# Design review: a minibinder for a DUF922 domain-containing protein

The target was a DUF922 domain-containing protein from Geobacteraceae.

Target sequence: MTRQFICLIAGALFCASPVLAEKVGTETIKLAKYDEKNLFQLKRPEVALDLKEKHEYYDIRGTSLTELRKQMKENGTRWNDNHTYAALTTWNIRYNYDINESGGRYSVASVKTKVDIVYRYPRLASAAGMSEQLAGQWSSYMENVTIHEIGHKDIAVKAAADINGALSSLGNFSSRRELNNVVDRVVEARLKTLKEDQIRYDAETHHGETQGAILR

Starting binder sequence: MSRRERYYERVARDGTLLNSPMQLYTARLVDPDGNRLTVTSNDPDGVAELELADGRVVTLRPGDDVVVRRR

Structure prediction before any mutation:
């Protein structure tokens, strides 16, 4: 009896427990390809995950909450949806794999995923004329904004780790083309889950509001 | 009366919008050995560099669908 329970190591991160049931419903391809004979013959592929994080800032200044909010609206990150974001996280996920061929059988020999993260944040260019109370409010706001944006990064990194896990578990195939097609399908499923998890995270946190990322 | 819609309207008016962009952008590559790669980003201007086994570096932009040939 294979272990169908995929309640993984970090299921608590996104509090989306119904997603665990979706994994059972999404695809059983790795289970269908894992007969017990194949498991006994496989060597585990080498896997690596490379994470790079970069911070980009835009300057704001002001001596009131209203001025700081206005500065973020004016200087923030303009996006192609015609909104200006006070802070956001972008991610870029890619993967490479090597194929082992032996005796007419093809398998994944190694998997590397790379995740590039860019955080875009406001930064006070000057504290001149700012009350101690406002400086404390700003500091608290930025701590909470950072928590929220790191949540987006954690979701992207998890997706990359899930890709590594899925690709390293595929077993043997009779052609390179068949292996590549399965890799494409497995990765596509993980990226769909990534998109859903990112949307759910913002919905559940009210875009950071429940984490205190509101400038008051 | 969507809570998310009211939040967006308030935050956009007040200039404190926090969000993850929802649109995904994909680029695809097939290497000289026939391996397929996908790059996915939520950044429409995102650029990815892929180093191939032969040392060539390929730059992918959203929407690219590239086939790399042997030399």
């Amino acid at each position: 009896m294979t272990r169908q329970f995929i309640c993984l190591i970090a299921g608590a991160l996104f509090c989306a427990s119904p997603v665990l049931a979706e994994k059972v419903g999404t695809e059983t391809i790795k289970l269908a390809k894992y007969d017990e004979k194949n498991l006994f013959q496989l060597k585990r592929p080498e896997v690596a995950l490379d994470l790079k994080e970069k911070h980009e800032y835009y300057d704001i200044r002001g001596t009131s909450l209203t001025e700081l909010r206005k500065q973020m609206k004016e200087n923030g990150t303009r996006w192609n949806d015609n909104h200006t974001y006070a802070a956001l996280t972008t991610w870029n996920i890619r993967y490479n794999y090597d194929i082992n061929e032996s005796g007419g059988r093809y398998s994944v020999a190694s998997v590397k995923t790379k995740v590039d993260i860019v955080y875009r944040y406001p930064r006070l260019a000057s504290a001149a004329g700012m009350s101690e109370q406002l400086a404390g409010q700003w500091s608290s706001y930025m701590e909470n904004v950072t928590i929220h944006e790191i949540g987006h990064k954690d979701i992207a990194v998890k997706a990359a780790a899930d890709i590594n896990g899925a690709l390293s578990s595929l077993g043997n195939f009779s052609s390179r083309r068949e292996l590549n097609n399965v890799v494409d399908r497995v990765v596509e499923a993980r990226l769909k889950t990534l998109k859903e998890d990112q949307i759910r995270y913002d919905a559940e946190t009210h875009h950071g509001e429940t984490q205190g990322a509101i400038l008051r | 009366m969507s809570r998310r819609e009211r939040y967006y309207e308030r935050v956009a008016r007040d200039g404190t919008l926090l969000n993850s962009p929802m649109q995904l952008y994909t680029a695809r590559l097939v290497d000289p050995d026939g391996n397929r790669l996908t790059v996915t980003s939520n950044d429409p201007d995102g650029v990815a560099e892929l180093e191939l086994a032969d040392g060539r570096v390929v730059t992918l932009r959203p929407g690219d669908d590239v086939v790399v040939r042997r030399r």

All structures and binding outcomes described here were predicted by computation, and none was measured.

## 1. Position 46

The first step put phenylalanine in place of Gly46, a binder loop residue with no lasting target contact. Set against the starting design, which served as the first reference, the variant was predicted to bind better, and the edit was kept.

Phe46 only grazed target Asn92, which hardly explained the gain. The effect may have been indirect: binder Arg28 formed a salt bridge with target Asp184, although binder Leu18 lost contact with target Ala86.

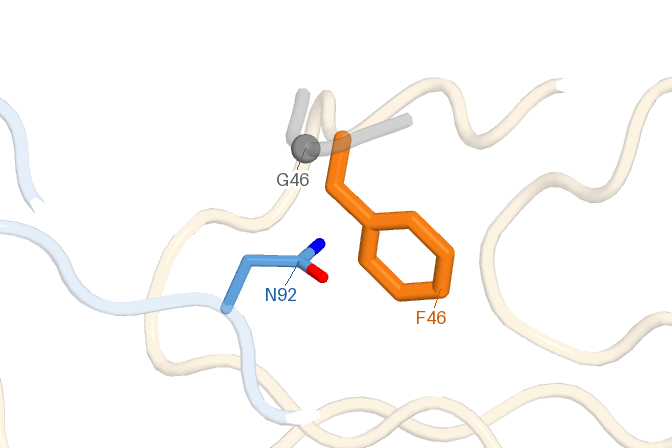
Phenylalanine (new side chain, orange) in place of Gly46 (old residue, gray), with Asn92 of the target (blue). In every panel, a dashed line is a polar contact in that particular model; some don't hold up in repeat predictions, and the text doesn't count them.

## 2. Position 22

This step tried proline in place of Met22, a loop residue resting against target Ile199. The prediction placed it level with the reference, so methionine stayed. Pro22 touched both Lys195 and Ile199 on the target helix, suggesting that a compact ring could cover this surface about as well as a flexible chain.

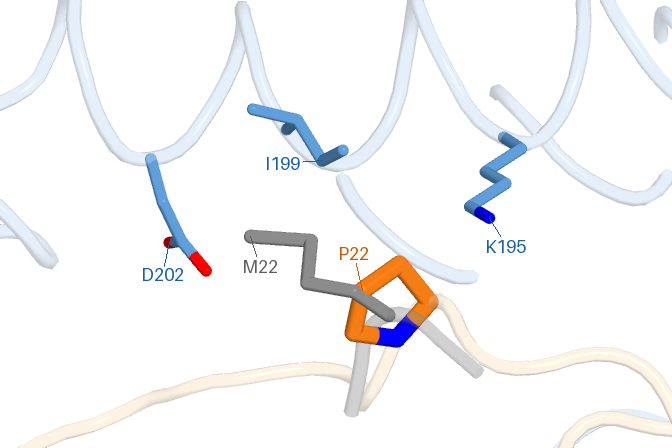
Proline in place of Met22, with target Lys195, Ile199 and Asp202.

## 3. Positions 16 and 20

Two loop edits came together: glutamine in place of Thr16, which touched target Arg69, and proline in place of Ser20, which met target His152 and made a backbone hydrogen bond to target Asp202. The pair boosted predicted binding, and both edits were carried forward.

Gln16 lay against target Ile214 and Leu215, hydrogen-bonding to the latter's backbone. Pro20 settled among target Trp79, Tyr85 and Leu88, while binder Asn19 gained a backbone pairing with target Ala87. Glutamine's longer reach and proline's nonpolar ring were both plausible contributors, but neither edit was tested alone.

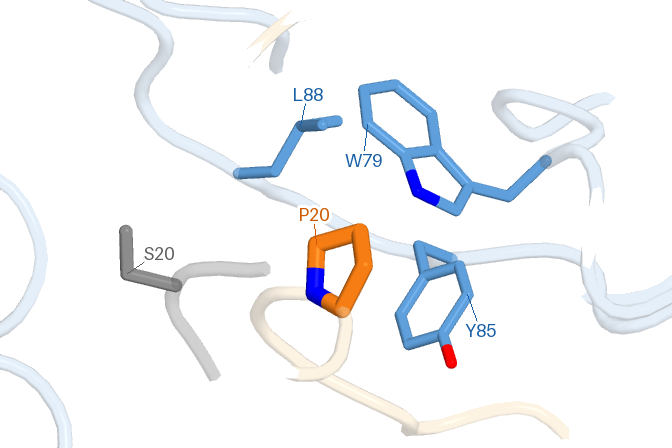
Proline in place of Ser20, with target Trp79, Tyr85 and Leu88 and the old binder overlaid on the new pose.

## 4. Position 20

Next came isoleucine in place of Pro20, the residue beside target Trp79, Tyr85 and Leu88. Computed binding was equivalent to that of the reference, and proline remained.

Ile20 instead contacted target Thr89, His152 and Gln198, and its backbone bonded to target Asp202. Binder Asn19 lost its bonds to target Ala87 and Glu149, so gains and losses may have cancelled.

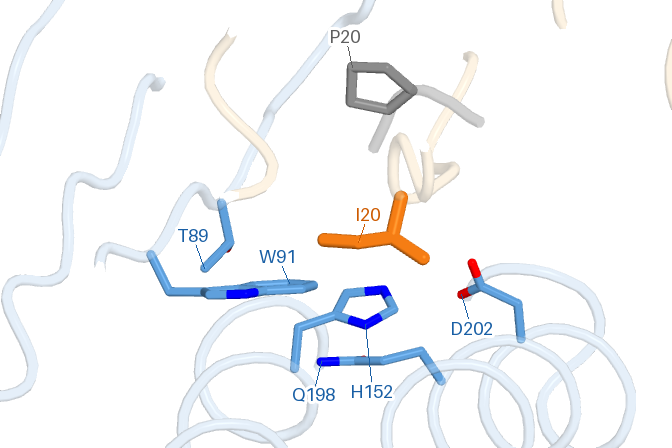
Isoleucine in place of Pro20, with target Thr89, His152, Gln198 and Asp202 and the old binder overlaid on the new pose.

## 5. Position 22

The edit was glutamine in place of Met22, which by now touched target Trp91, Lys195, Gln198 and Ile199. The predicted verdict was unchanged binding, and the edit was dropped. Gln22 stayed against target Gln198 and Ile199 and hydrogen-bonded to Trp91, perhaps making up for the loss of nonpolar contact.

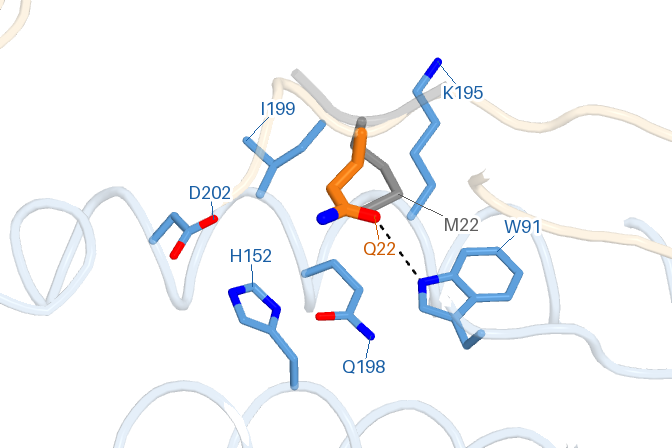
Glutamine in place of Met22, with target Trp91, Lys195, Gln198 and Ile199.

## 6. Positions 36 and 39

The binder's second strand received tyrosine in place of Arg36 and lysine in place of Val39. Arg36 had touched target Tyr97 and Asn180 and formed a salt bridge with Asp184, while Val39 had leaned on target Arg94. Compared with the reference, the variant's modelled binding was inferior, and neither edit was kept.

Tyr36 retained both neighbours but could not supply the salt bridge. Lys39 met target Asn92 and paired with target Asp116, and binder Glu49 lost its backbone bond to target Arg94. The missing charge at 36 or a positive charge near that arginine could each have been responsible.

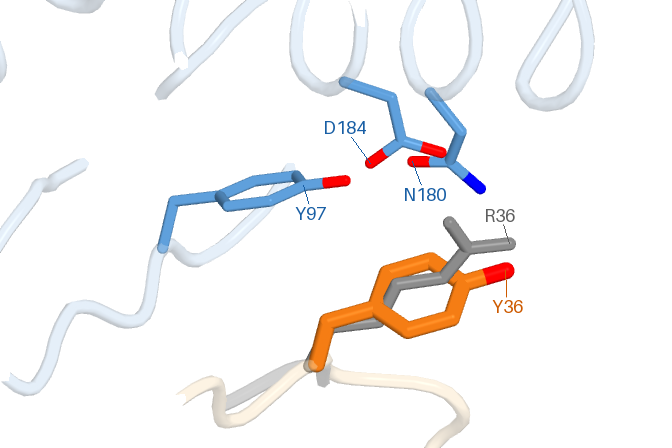
Tyrosine in place of Arg36, with target Tyr97, Asn180 and Asp184.

## 7. Positions 10 and 17

This step put threonine in place of Arg10, a helix residue salt-bridged to target Glu209, and tryptophan in place of Leu17, a loop residue that touched target His83 and Tyr85 and paired backbones with Ala86. The variant ranked alongside the reference in predicted binding and was set aside.

Thr10 had no stable partner. Trp17 kept target Tyr85 and the backbone pairing, and exchanged target His83 for contact and a hydrogen bond with His207. Either this offset the lost salt bridge or neither change mattered much.

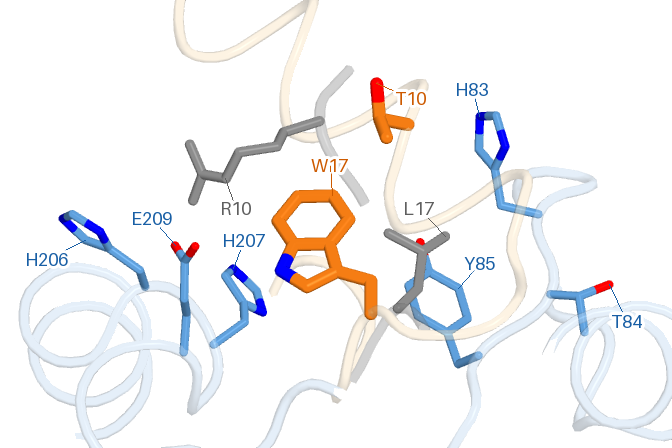
Tryptophan in place of Leu17 and threonine in place of Arg10, with target His83, Tyr85, His207 and Glu209.

## 8. Positions 11 and 22

Leucine in place of Val11, a helix residue without a consistent target contact, was combined with proline in place of Met22, which lay against target Trp91, Lys195, Gln198 and Ile199. Together they raised predicted binding, and the variant became the reference.

Leu11 reached target His207, and nearby binder Tyr7 gained contact with target His206 and Glu209. Pro22 kept methionine's partners except Trp91. Because proline alone had been neutral in step 2, the longer side chain at 11 was the likelier cause, though that earlier comparison used a different reference.

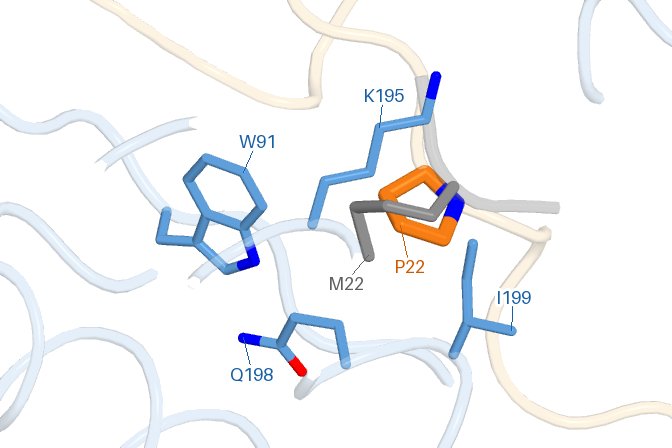
Proline in place of Met22, with target Trp91, Lys195, Gln198 and Ile199.

## 9. Position 50

The third strand received phenylalanine in place of Leu50, which only brushed target Arg94. The computed comparison came out even, and leucine stayed. Phe50 made the same glancing contact, so the position probably lay too far out for a larger ring to help.

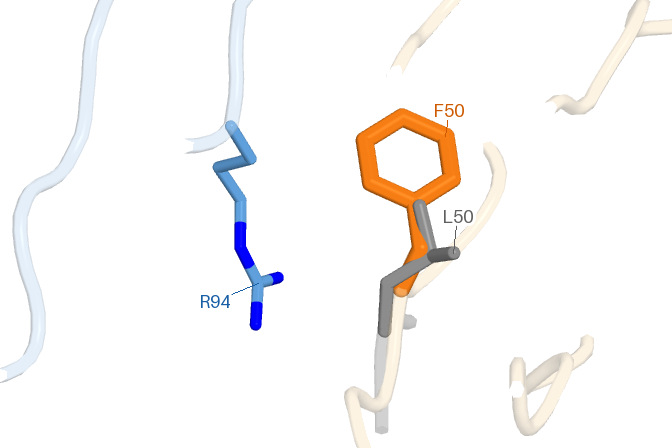
Phenylalanine in place of Leu50, with target Arg94.

## 10. Position 19

The edit was serine in place of Asn19. This loop residue paired backbones with target Ala87, touched target Leu88 and His152, and hydrogen-bonded to target Glu149, His152 and the Thr89 backbone. The verdict was no change in predicted binding, so asparagine was retained.

Ser19 preserved all of these except the hydrogen bond to His152. A smaller polar side chain apparently sustained enough of the network.

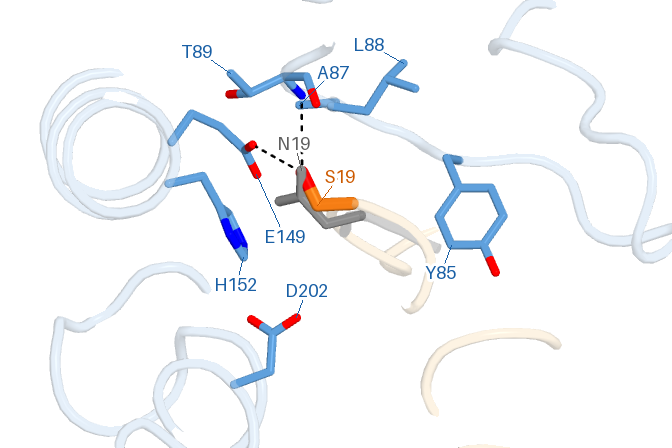
Serine in place of Asn19, with target Ala87, Leu88, Thr89, Glu149 and His152.

## 11. Positions 16 and 25

This step put arginine in place of Gln16, which lay against target Ile214 and Leu215, and leucine in place of Tyr25, a first-strand residue hydrogen-bonded to target Asn80. Set against the reference, the variant was indistinguishable in predicted binding and was not adopted.

Arg16 turned to target His207 and Glu209, kept Ile214 and bonded to the His206 backbone. Binder Tyr7 gave up target His206 and Glu209 for His207, and Leu25 made no persistent contact. The interactions seemed to have been redistributed without net benefit.

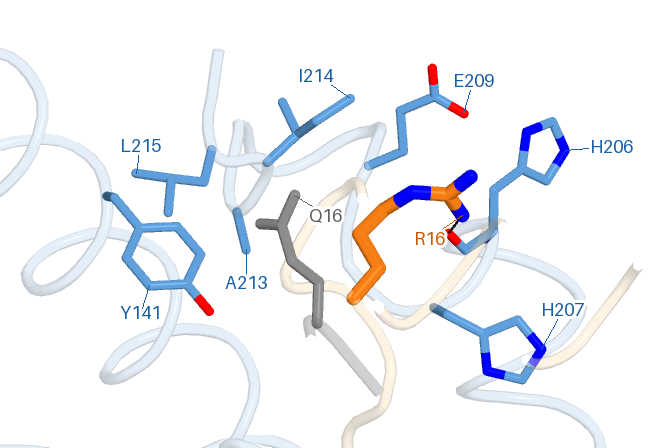
Arginine in place of Gln16, with target His206, His207, Glu209, Ile214 and Leu215.

## 12. Position 43

Lysine in place of Asp43 reversed the charge of a loop residue touching target Thr90. The prediction put it on a par with the reference, and aspartate stayed. Lys43 touched the same threonine, and binder Ser41 gained a hydrogen bond to target Asn92. Charge appeared to matter little beside this neutral partner.

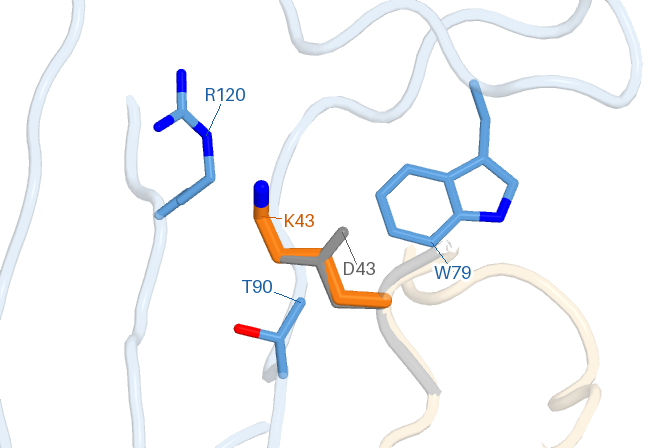
Lysine in place of Asp43, with target Trp79, Thr90 and Arg120.

## 13. Positions 19 and 42

Two loops were edited, with leucine in place of Asn19 and methionine in place of Asn42. Asn19 had hydrogen-bonded to target Ala87, Thr89, Glu149 and His152, and the Asn42 side chain to the target backbone at Thr89 and Trp91. The pair sharply reduced predicted binding and was rejected.

Leu19 touched target Leu88, Thr89 and His152 but formed no hydrogen bonds. Met42 kept its contact with target Thr90 and Trp91 and its backbone pairing, yet lost the side-chain bonds. Nonpolar chains probably covered polar target groups without satisfying them, though each edit's share was unresolved.

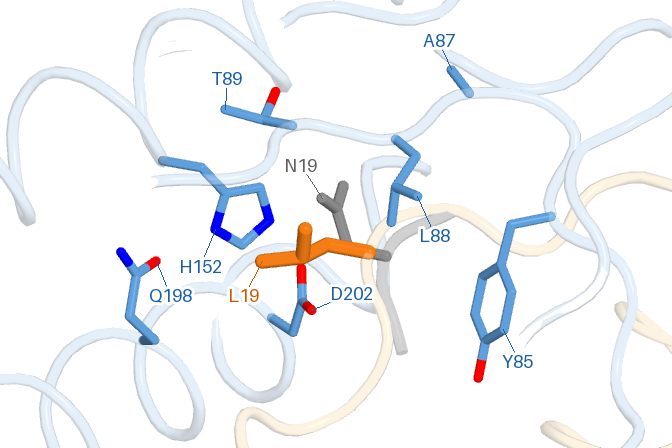
Leucine in place of Asn19, with target Ala87, Leu88, Thr89 and His152.

## 14. Positions 17 and 24

This step put proline in place of Leu17, which met target His83, Tyr85 and Ala86, and lysine in place of Leu24, a loop residue nestled against target Trp91, Leu191 and Lys195. Computed binding came out worse than for the reference, and both leucines stayed.

Pro17 kept the backbone pairing with target Ala86 but lost His83. Lys24 gained a salt bridge to target Glu188 but lost Trp91, and binder Leu11 came away from target His207. Poorer nonpolar packing, from either edit or both, was a plausible cause.

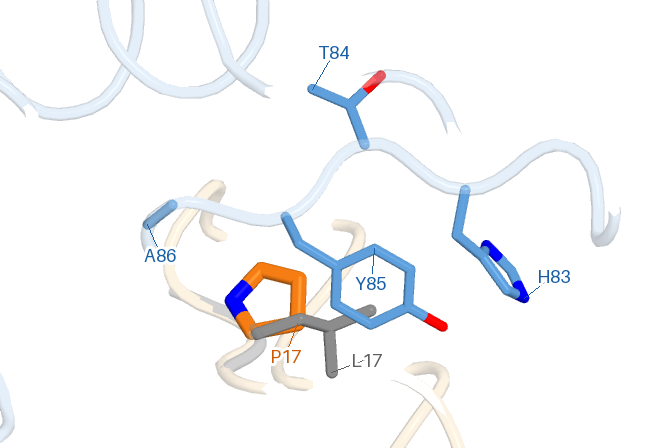
Proline in place of Leu17, with target His83, Thr84, Tyr85 and Ala86.

## 15. Positions 35 and 41

The second strand received isoleucine in place of Asn35, which skimmed target Tyr97, Asp98 and Arg176, and asparagine in place of Ser41, which touched target Asn92 and bonded to the Trp91 backbone. The predicted verdict was greatly reduced binding, and the edits were discarded.

Neither new residue held a target contact, and the binder shifted, its Tyr7 losing target Glu209 and its Leu11 losing target His207. Asparagine may have been too large for serine's place against the target strand, but an effect of Ile35 could not be excluded.

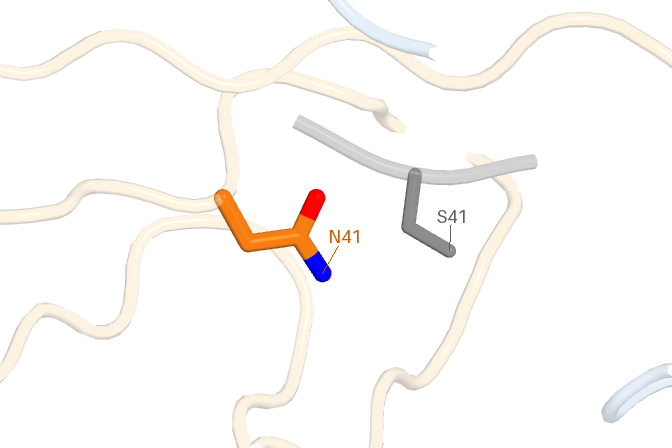
Asparagine in place of Ser41, with the old binder overlaid on the new pose and no target residue near enough to draw.

## The best design and what the predictions favored

The variant from step 8 ranked best overall, carrying Leu11, Gln16, Pro20, Pro22 and Phe46. It was predicted to bind far better than the start, and its interface was modelled with confidence.

Final binder sequence: MSRRERYYERLARDGQLLNPPPQLYTARLVDPDGNRLTVTSNDPDFVAELELADGRVVTLRPGDDVVVRRR

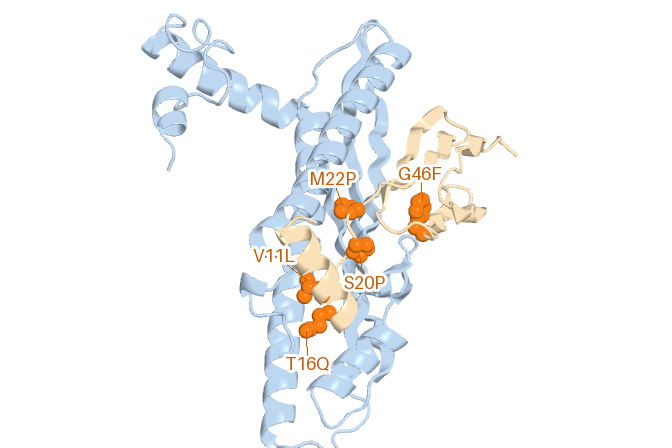
The final complex, with the target pale blue, the binder pale orange and side chains that differ from the start as orange spheres.

The predictions favored a binder that paired its backbone with the target's along two stretches: binder positions 17 and 19 with target Ala86 and Ala87, and binder positions 38, 40 and 42 with target Tyr95, Ile93 and Trp91. Small hydrogen-bonding side chains accompanied this pairing, namely asparagine or serine at 19, serine at 41 and asparagine at 42. Binder Arg36 added a salt bridge to target Asp184.

Around these bonds, the favored design had nonpolar side chains: Leu11 against target His207, Leu17 against target His83 and Tyr85, and Leu24 against target Trp91 and Leu191. Position 20 accepted proline or isoleucine, position 16 suited a long polar side chain, and phenylalanine outranked glycine at 46 for unclear reasons. Positions 22, 43 and 50 tolerated the replacements tried.

The changes to avoid were seen only in pairs: nonpolar residues at 19 and 42, and isoleucine at 35 with asparagine at 41, cost the most predicted binding. Tyrosine at 36 with lysine at 39, and proline at 17 with lysine at 24, were also disfavored, even though each lysine formed a new salt bridge.